Biochemist: The target is ORF079, or possibly one domain of it: MPEDFKEFSVKVWRTNSNMTQQDVADKLGVTKQSVIRWEKDSTELKGLQLYALAKLFNTEVDYIKAKKI

The starting nanobody is: QVQLQESGGGLVQAGGSLRLSCAASGGNLPILMAAWFRQAPGKAREFAAGIIWPDGDTDYEDSVKGRFTISRDNAKNTMYLQMNSLKPEDTAVYYCAAVNRLGYTVGRSASDYDYWGKGTQVTVSS

Structure prediction before any mutation:
């Protein structure tokens, strides 16, 4: 069923895209520290930034480890 | 549109090795699962090996486990199948397949994959 799929951290998606933490920060208009924080604790990743990351990585929000409601 | 192109097939003696490559090009969407299927003469196309692209997790059909190794090079957008200790029973057309969806595990059904290469022939002589 579609509900049963893997999620991957921002770090996995970022490295799969050959991007540095600074590259992601620049693309999203956030600090490098924000990217570091999301990679360390996925509960810090939520809201509009989650959707921006999904767009950046050209993937679905459901495949990114994050705090989802 | 993602396009897949296999290479590396050929004729090899039993006990030998071959390395297949599958280069992906085109398309806007990332590959999330990829696999090698094989089709022996007179048989259905069957799963051989598969990989979850983002983390590299793998799965193998029992008859190839320990002899075949699937891998991917994300920078080159290419996956590989290293085939060691080849047997005449491994003779088949080998197809690479890919899809931009994730499941919980590697998809083992041909219907799990949307994009297919044209195949490369592997012939293992006794």
């Amino acid at each position: 069923m579609p509900e049963d799929f893997k999620e991957f951290s921002v770090k996995v998606w970022r490295t799969n895209s050959n991007m540095t933490q600074q590259d992601v920060a620049d693309k999203l208009g956030v600090t490098k520290q924000s990217v570091i924080r999301w990679e360390k604790d996925s509960t810090e990743l939520k809201g509009l930034q989650l959707y921006a990351l999904a767009k950046l990585f050209n993937t679905e929000v459901d495949y990114i480890k994050a705090k989802k409601i | 549109q993602v396009q897949l192109q296999e290479s590396g097939g050929g004729l090899v003696q039993a006990g030998g090795s071959l390395r297949l490559s599958c280069a992906a090009s085109g398309g806007n969407l990332p590959i999330l699962m990829a696999a090698w299927f094989r089709q022996a003469p007179g048989k259905a196309r069957e799963f051989a090996a598969g990989i979850i692209w983002p983390d590299g997790d793998t799965d193998y059909e029992d008859s190839v486990k320990g002899r075949f190794t699937i891998s991917r090079d994300n920078a080159k957008n290419t996956m590989y199948l290293q085939m060691n200790s080849l047997k005449p029973e491994d003779t088949a057309v080998y197809y690479c397949a890919a899809v931009n969806r994730l499941g919980y595990t590697v998809g083992r059904s041909a219907s799990d994959y949307d994009y297919w290469g044209k195949g490369t022939q592997v012939t293992v002589s006794s």

Structural biologist: Every structure and outcome here is a computed prediction, and none comes from an assay.

Biochemist: Numbering each chain sequentially, what comes of changing the binder's leucine 29 to isoleucine in CDR1 and aspartate 55 to serine in CDR2?

Structural biologist: That candidate is inferior by the score, so the starting design remains the incumbent. Neither has a reliable placement on the target, leaving no contacts to explain the drop.

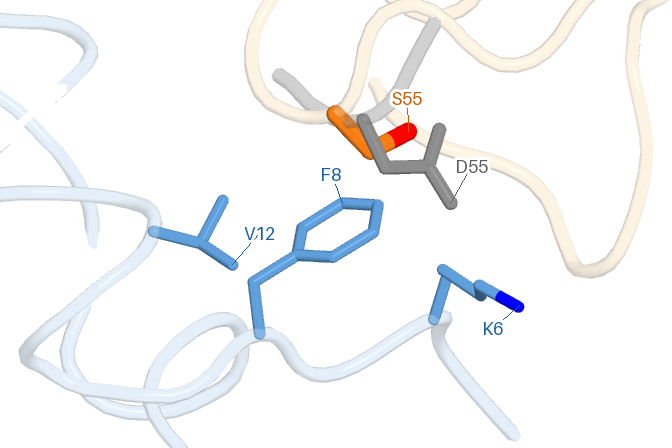
Aspartate 55 to serine, with the old side chain gray, the new one orange and target residues Lys6, Phe8 and Val12 blue. These views use one predicted model apiece and draw its polar contacts as dashes; some don't hold up in repeat predictions, and the text doesn't count them.

Biochemist: What about asparagine 28 to leucine in CDR1, with aspartate 57 to asparagine in CDR2?

Structural biologist: The pair is level with the incumbent by the score and is dropped. Leu28 finds no lasting partner, and the uncharged Asn57 only grazes the target's Lys6.

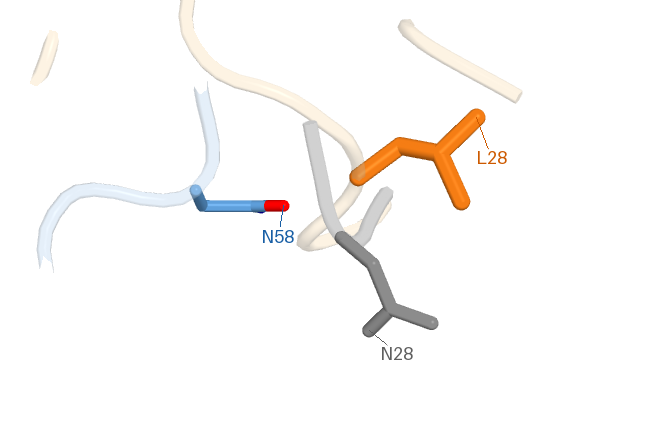
Asparagine 28 to leucine, with target Asn58.

Biochemist: And leucine 32 to methionine in CDR1, plus isoleucine 52 to valine in CDR2?

Structural biologist: The score is about the same, so the incumbent stays. Met32 lies against the target's Trp13 and Tyr63, and Val52 against its Phe8. Nonpolar side chains suit these aromatic rings, yet the contacts bring no advantage.

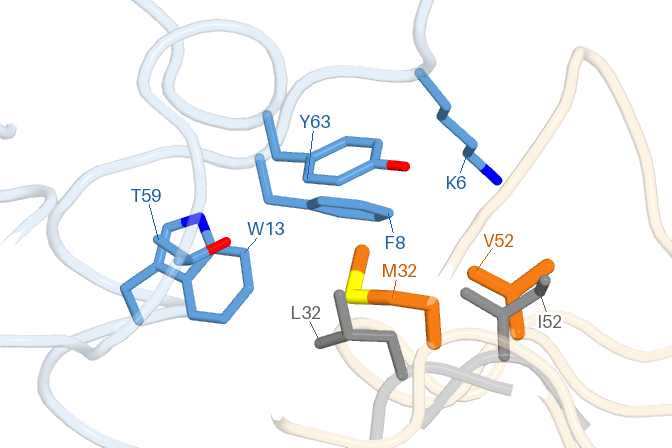
Leucine 32 to methionine and isoleucine 52 to valine, with target Lys6, Phe8, Trp13, Thr59 and Tyr63.

Biochemist: How does isoleucine 52 to glycine do alone?

Structural biologist: It is inferior by the score. Glycine removes the side chain and loosens the backbone, either of which might hurt, but there is no trustworthy pose to check.

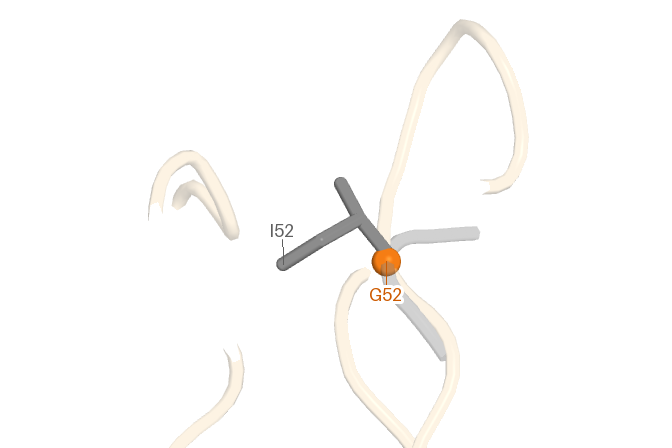
Isoleucine 52 to glycine, with the old binder laid onto the new pose.

Biochemist: Take leucine 29 to threonine, with tyrosine 104 to histidine in CDR3.

Structural biologist: By the score, that is effectively a tie. Both positions become smaller and more polar, the placement remains uncertain, and neither mutation is kept.

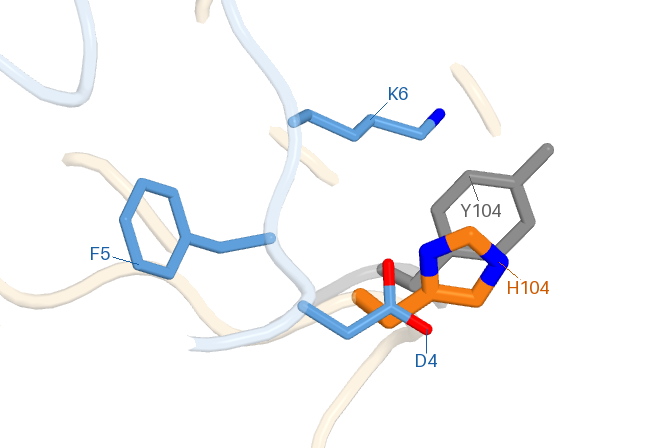
Tyrosine 104 to histidine, with target Asp4, Phe5 and Lys6.

Biochemist: What does leucine 29 to glutamine do?

Structural biologist: It leaves the score essentially unchanged. A neutral amide serves about as well as leucine here, and the binder still has no settled position.

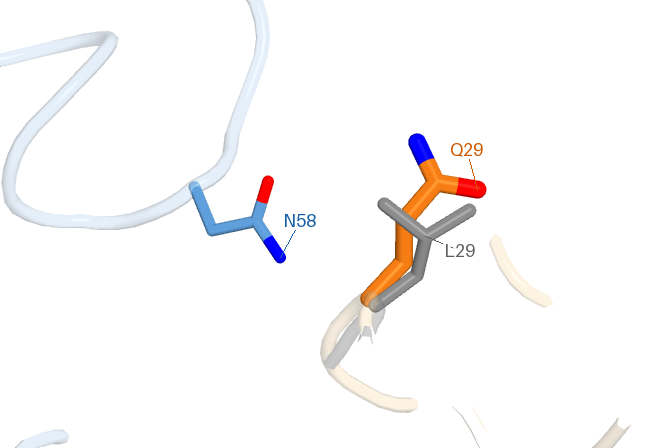
Leucine 29 to glutamine, with target Asn58.

Biochemist: How about proline 54 to arginine in CDR2, and arginine 101 to isoleucine in CDR3?

Structural biologist: This candidate is inferior by the score. One loop gains a positive charge and the other loses one, but without a dependable pose the contacts cannot say why it falls.

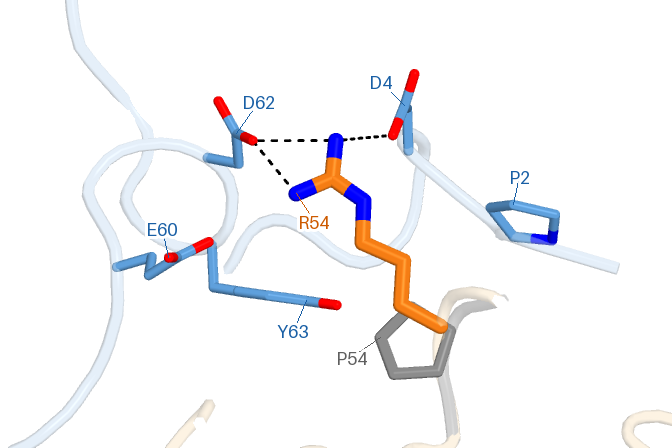
Proline 54 to arginine, with the old binder laid onto the new pose and target Pro2, Asp4, Glu60, Asp62 and Tyr63.

Biochemist: And proline 54 to glycine, with leucine 102 to glycine in CDR3?

Structural biologist: The result is inferior by the score. Two glycines may make the loops floppier while removing nonpolar surface, though no convincing complex emerges to support that reading.

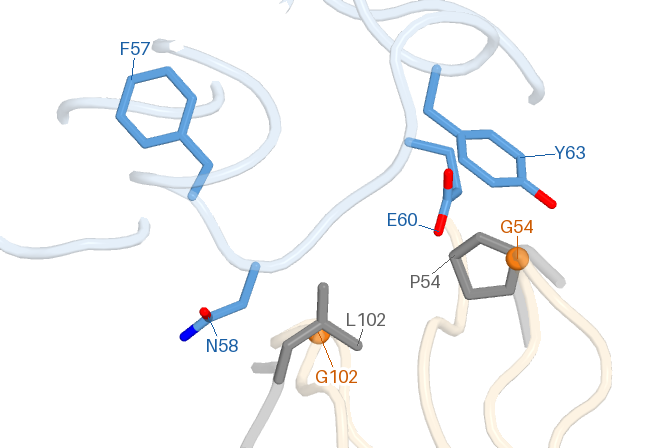
Proline 54 to glycine and leucine 102 to glycine, with the old binder laid onto the new pose and target Phe57, Asn58, Glu60 and Tyr63.

Biochemist: What follows from proline 54 to valine and aspartate 55 to leucine?

Structural biologist: By the score they are inferior, so the starting design stands. CDR2 becomes greasier and loses a negative charge, still without docking reliably.

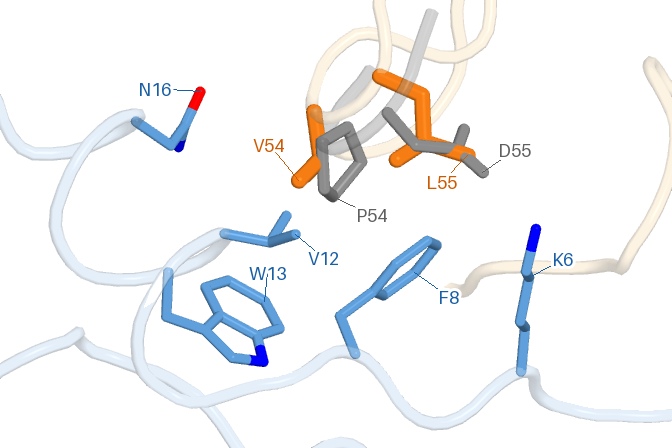
Proline 54 to valine and aspartate 55 to leucine, with target Lys6, Phe8, Val12, Trp13 and Asn16.

Biochemist: What about proline 54 to leucine, with glycine 107 to lysine in CDR3?

Structural biologist: This is far superior by the score and becomes the incumbent. Where the placement was uncertain, Leu54 now nestles against the target's Phe8 and the helical residues Val12, Trp13 and Asn16. That largely nonpolar patch suits a branched hydrocarbon side chain. Lys107 only brushes the target's Glu3. The contacts point toward leucine, but this candidate cannot separate the two mutations.

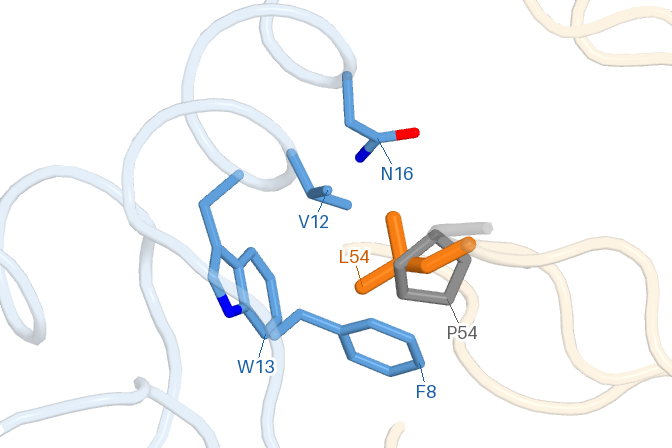
Proline 54 to leucine, with target Phe8, Val12, Trp13 and Asn16.

Biochemist: On that background, how does leucine 29 to arginine fare?

Structural biologist: It is superior by the score and is carried forward. Like leucine, Arg29 rests against the target's Asn58, but it adds a salt bridge to Glu60. Its long, positively charged side chain can do both jobs, which plausibly explains the gain. The earlier substitutions here were uncharged, though they also lacked a settled pose. Elsewhere, the binder's framework Asn74 gains a hydrogen bond to the target's Asn16 backbone, while the binder's Tyr104 stops leaning on Lys6.

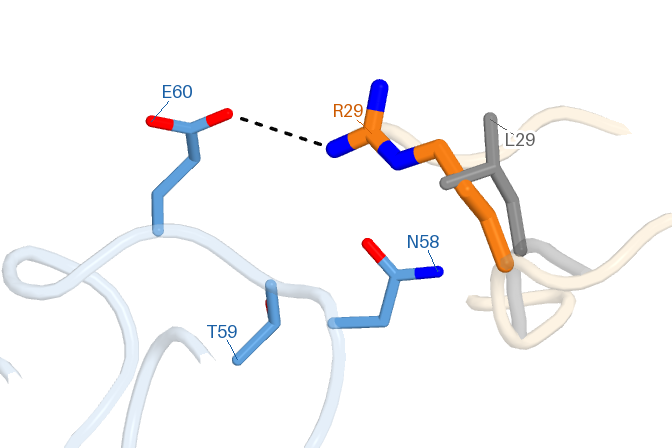
Leucine 29 to arginine, with target Asn58, Thr59 and Glu60.

Biochemist: And methionine 33 to isoleucine in CDR1?

Structural biologist: That is far inferior by the score, and the incumbent holds. Met33 has no persistent contact with the target, yet with isoleucine the pose becomes unreliable. The contacts do not explain this. Perhaps methionine supports the loops from within, and a side chain branching close to the backbone fits badly.

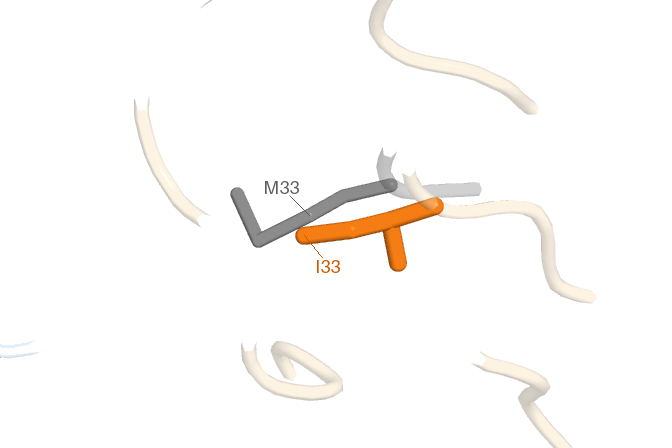
Methionine 33 to isoleucine, with no target residue close enough to draw.

Biochemist: What happens with aspartate 57 to tyrosine and leucine 102 to glutamine?

Structural biologist: Together they are far inferior by the score. Asp57 forms a salt bridge with the target's Lys6, which Tyr57 hardly reaches. Leu102 sits against the target's Lys6, Phe8 and Tyr63, with a hydrogen bond from its backbone to Tyr63. Gln102 still meets both rings but trades that bond for one to the Lys6 backbone.

The binder's Ile52 also loses Phe8, and its Gly103 loses a backbone bond with Lys6, although its Pro30 gains contact with Trp13 and its Tyr104 with Lys6. Losing a charge pair and putting a polar amide among aromatics could both cost, so neither mutation takes the blame alone.

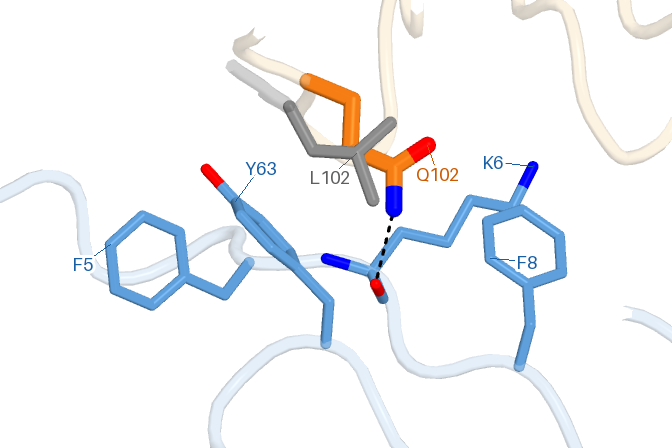
Leucine 102 to glutamine, with target Phe5, Lys6, Phe8 and Tyr63.

Biochemist: How does leucine 54 to valine compare?

Structural biologist: By the score it is far inferior. Leucine spans the target's Phe8, Val12, Trp13 and Asn16, whereas with valine the binder has no dependable placement. This single mutation shows that Leu54 matters to the prediction. Valine is nonpolar but shorter, so reach and shape probably count. That would fit the earlier proline, glycine and valine, while arginine has length but brings a charge.

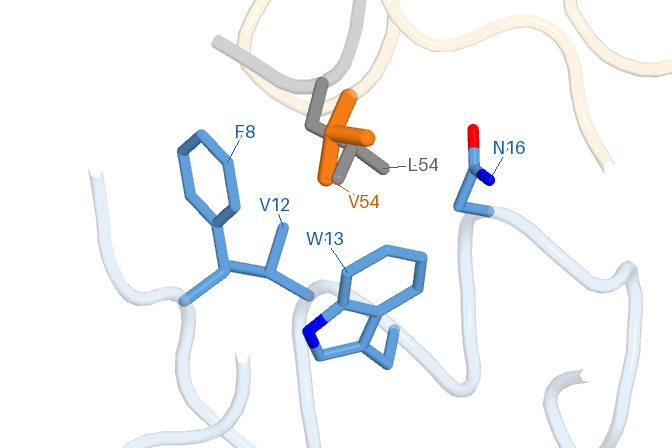
Leucine 54 to valine, with target Phe8, Val12, Trp13 and Asn16.

Biochemist: What about asparagine 100 to histidine in CDR3?

Structural biologist: The candidate is superior by the score and takes over as the incumbent. Both side chains make only glancing contact with the target's Tyr63, so the contacts leave the gain unexplained.

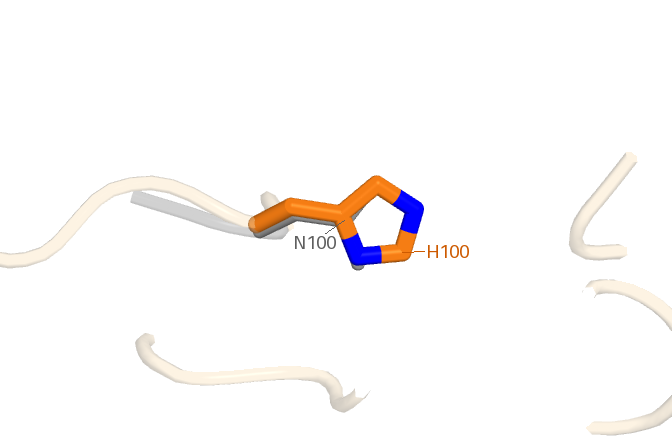
Asparagine 100 to histidine, with no target residue close enough to draw.

Biochemist: And isoleucine 52 to leucine?

Structural biologist: It proves inferior by the score and is discarded. Ile52 presses against the target's Phe8, while Leu52 meets Lys6 instead. The two are the same size, so branching near the backbone may be what positions this side chain on the ring. That fits valine reaching Phe8 earlier, and glycine faring poorly.

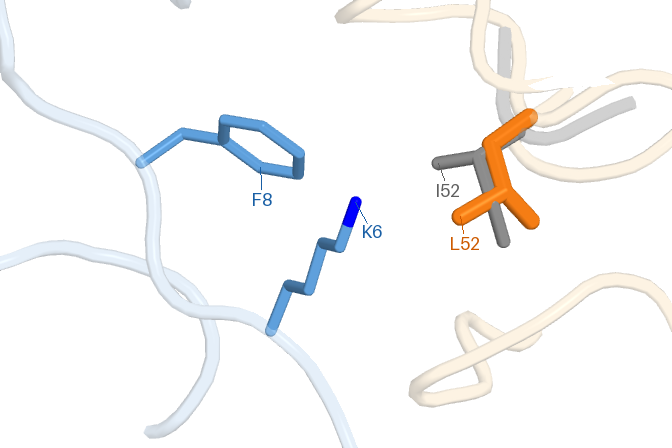
Isoleucine 52 to leucine, with target Lys6 and Phe8.

Biochemist: What does serine 109 to arginine in CDR3 do?

Structural biologist: The score hardly distinguishes it from the incumbent, so serine stays. Neither residue engages the target consistently, and the added charge has no steady partner there.

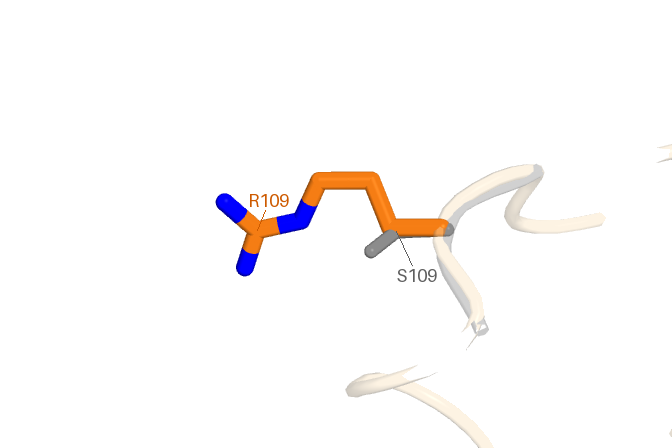
Serine 109 to arginine, with no target residue close enough to draw.

Biochemist: Which design is best overall?

Structural biologist: The one carrying leucine 29 to arginine, proline 54 to leucine, asparagine 100 to histidine and glycine 107 to lysine. It is far superior to the start by the score, though its predicted interface is only moderately confident.

Its sequence is: QVQLQESGGGLVQAGGSLRLSCAASGGNRPILMAAWFRQAPGKAREFAAGIIWLDGDTDYEDSVKGRFTISRDNAKNTMYLQMNSLKPEDTAVYYCAAVHRLGYTVKRSASDYDYWGKGTQVTVSS

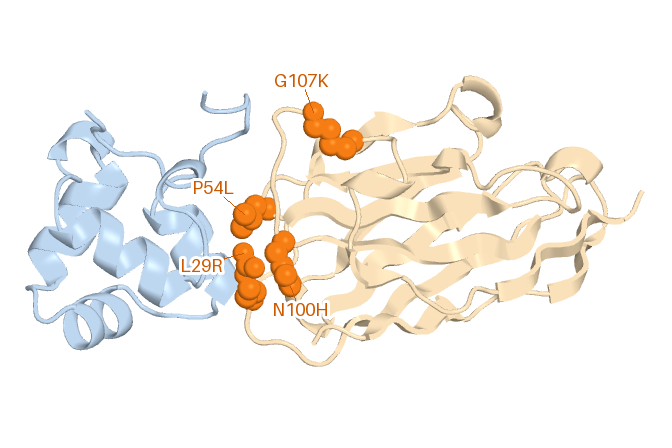
The final complex, with the target pale blue, the binder pale orange and side chains that differ from the start as orange spheres.

Biochemist: So what does this target want from a binder?

Structural biologist: The predictions favor well-fitted nonpolar side chains on its aromatic patch: the binder's Leu54 against Phe8, Val12, Trp13 and Asn16, Ile52 against Phe8, Leu32 against Trp13 and Tyr63, and Leu102 against Lys6, Phe8 and Tyr63.

Around that patch they favor complementary charges, with the binder's Arg29 facing Glu60 and its Asp55 and Asp57 facing Lys6. Hydrogen bonds complete the modelled interface: the binder's Asn28 meets Asn58, its Asn74 meets Asn16, and the backbone of its Gly103 and Tyr104 pairs with that of Lys6 and Asp4. Many of these roles rest on contacts rather than isolated mutations. His100 is favored for unclear reasons, and Lys107 is never assessed alone.

The predictions argue against shortening Leu54 to valine, swapping Ile52 for leucine or glycine, or giving up Asp57 and Leu102 together. They also argue against isoleucine in place of Met33, a position that matters even without steady contact with the target.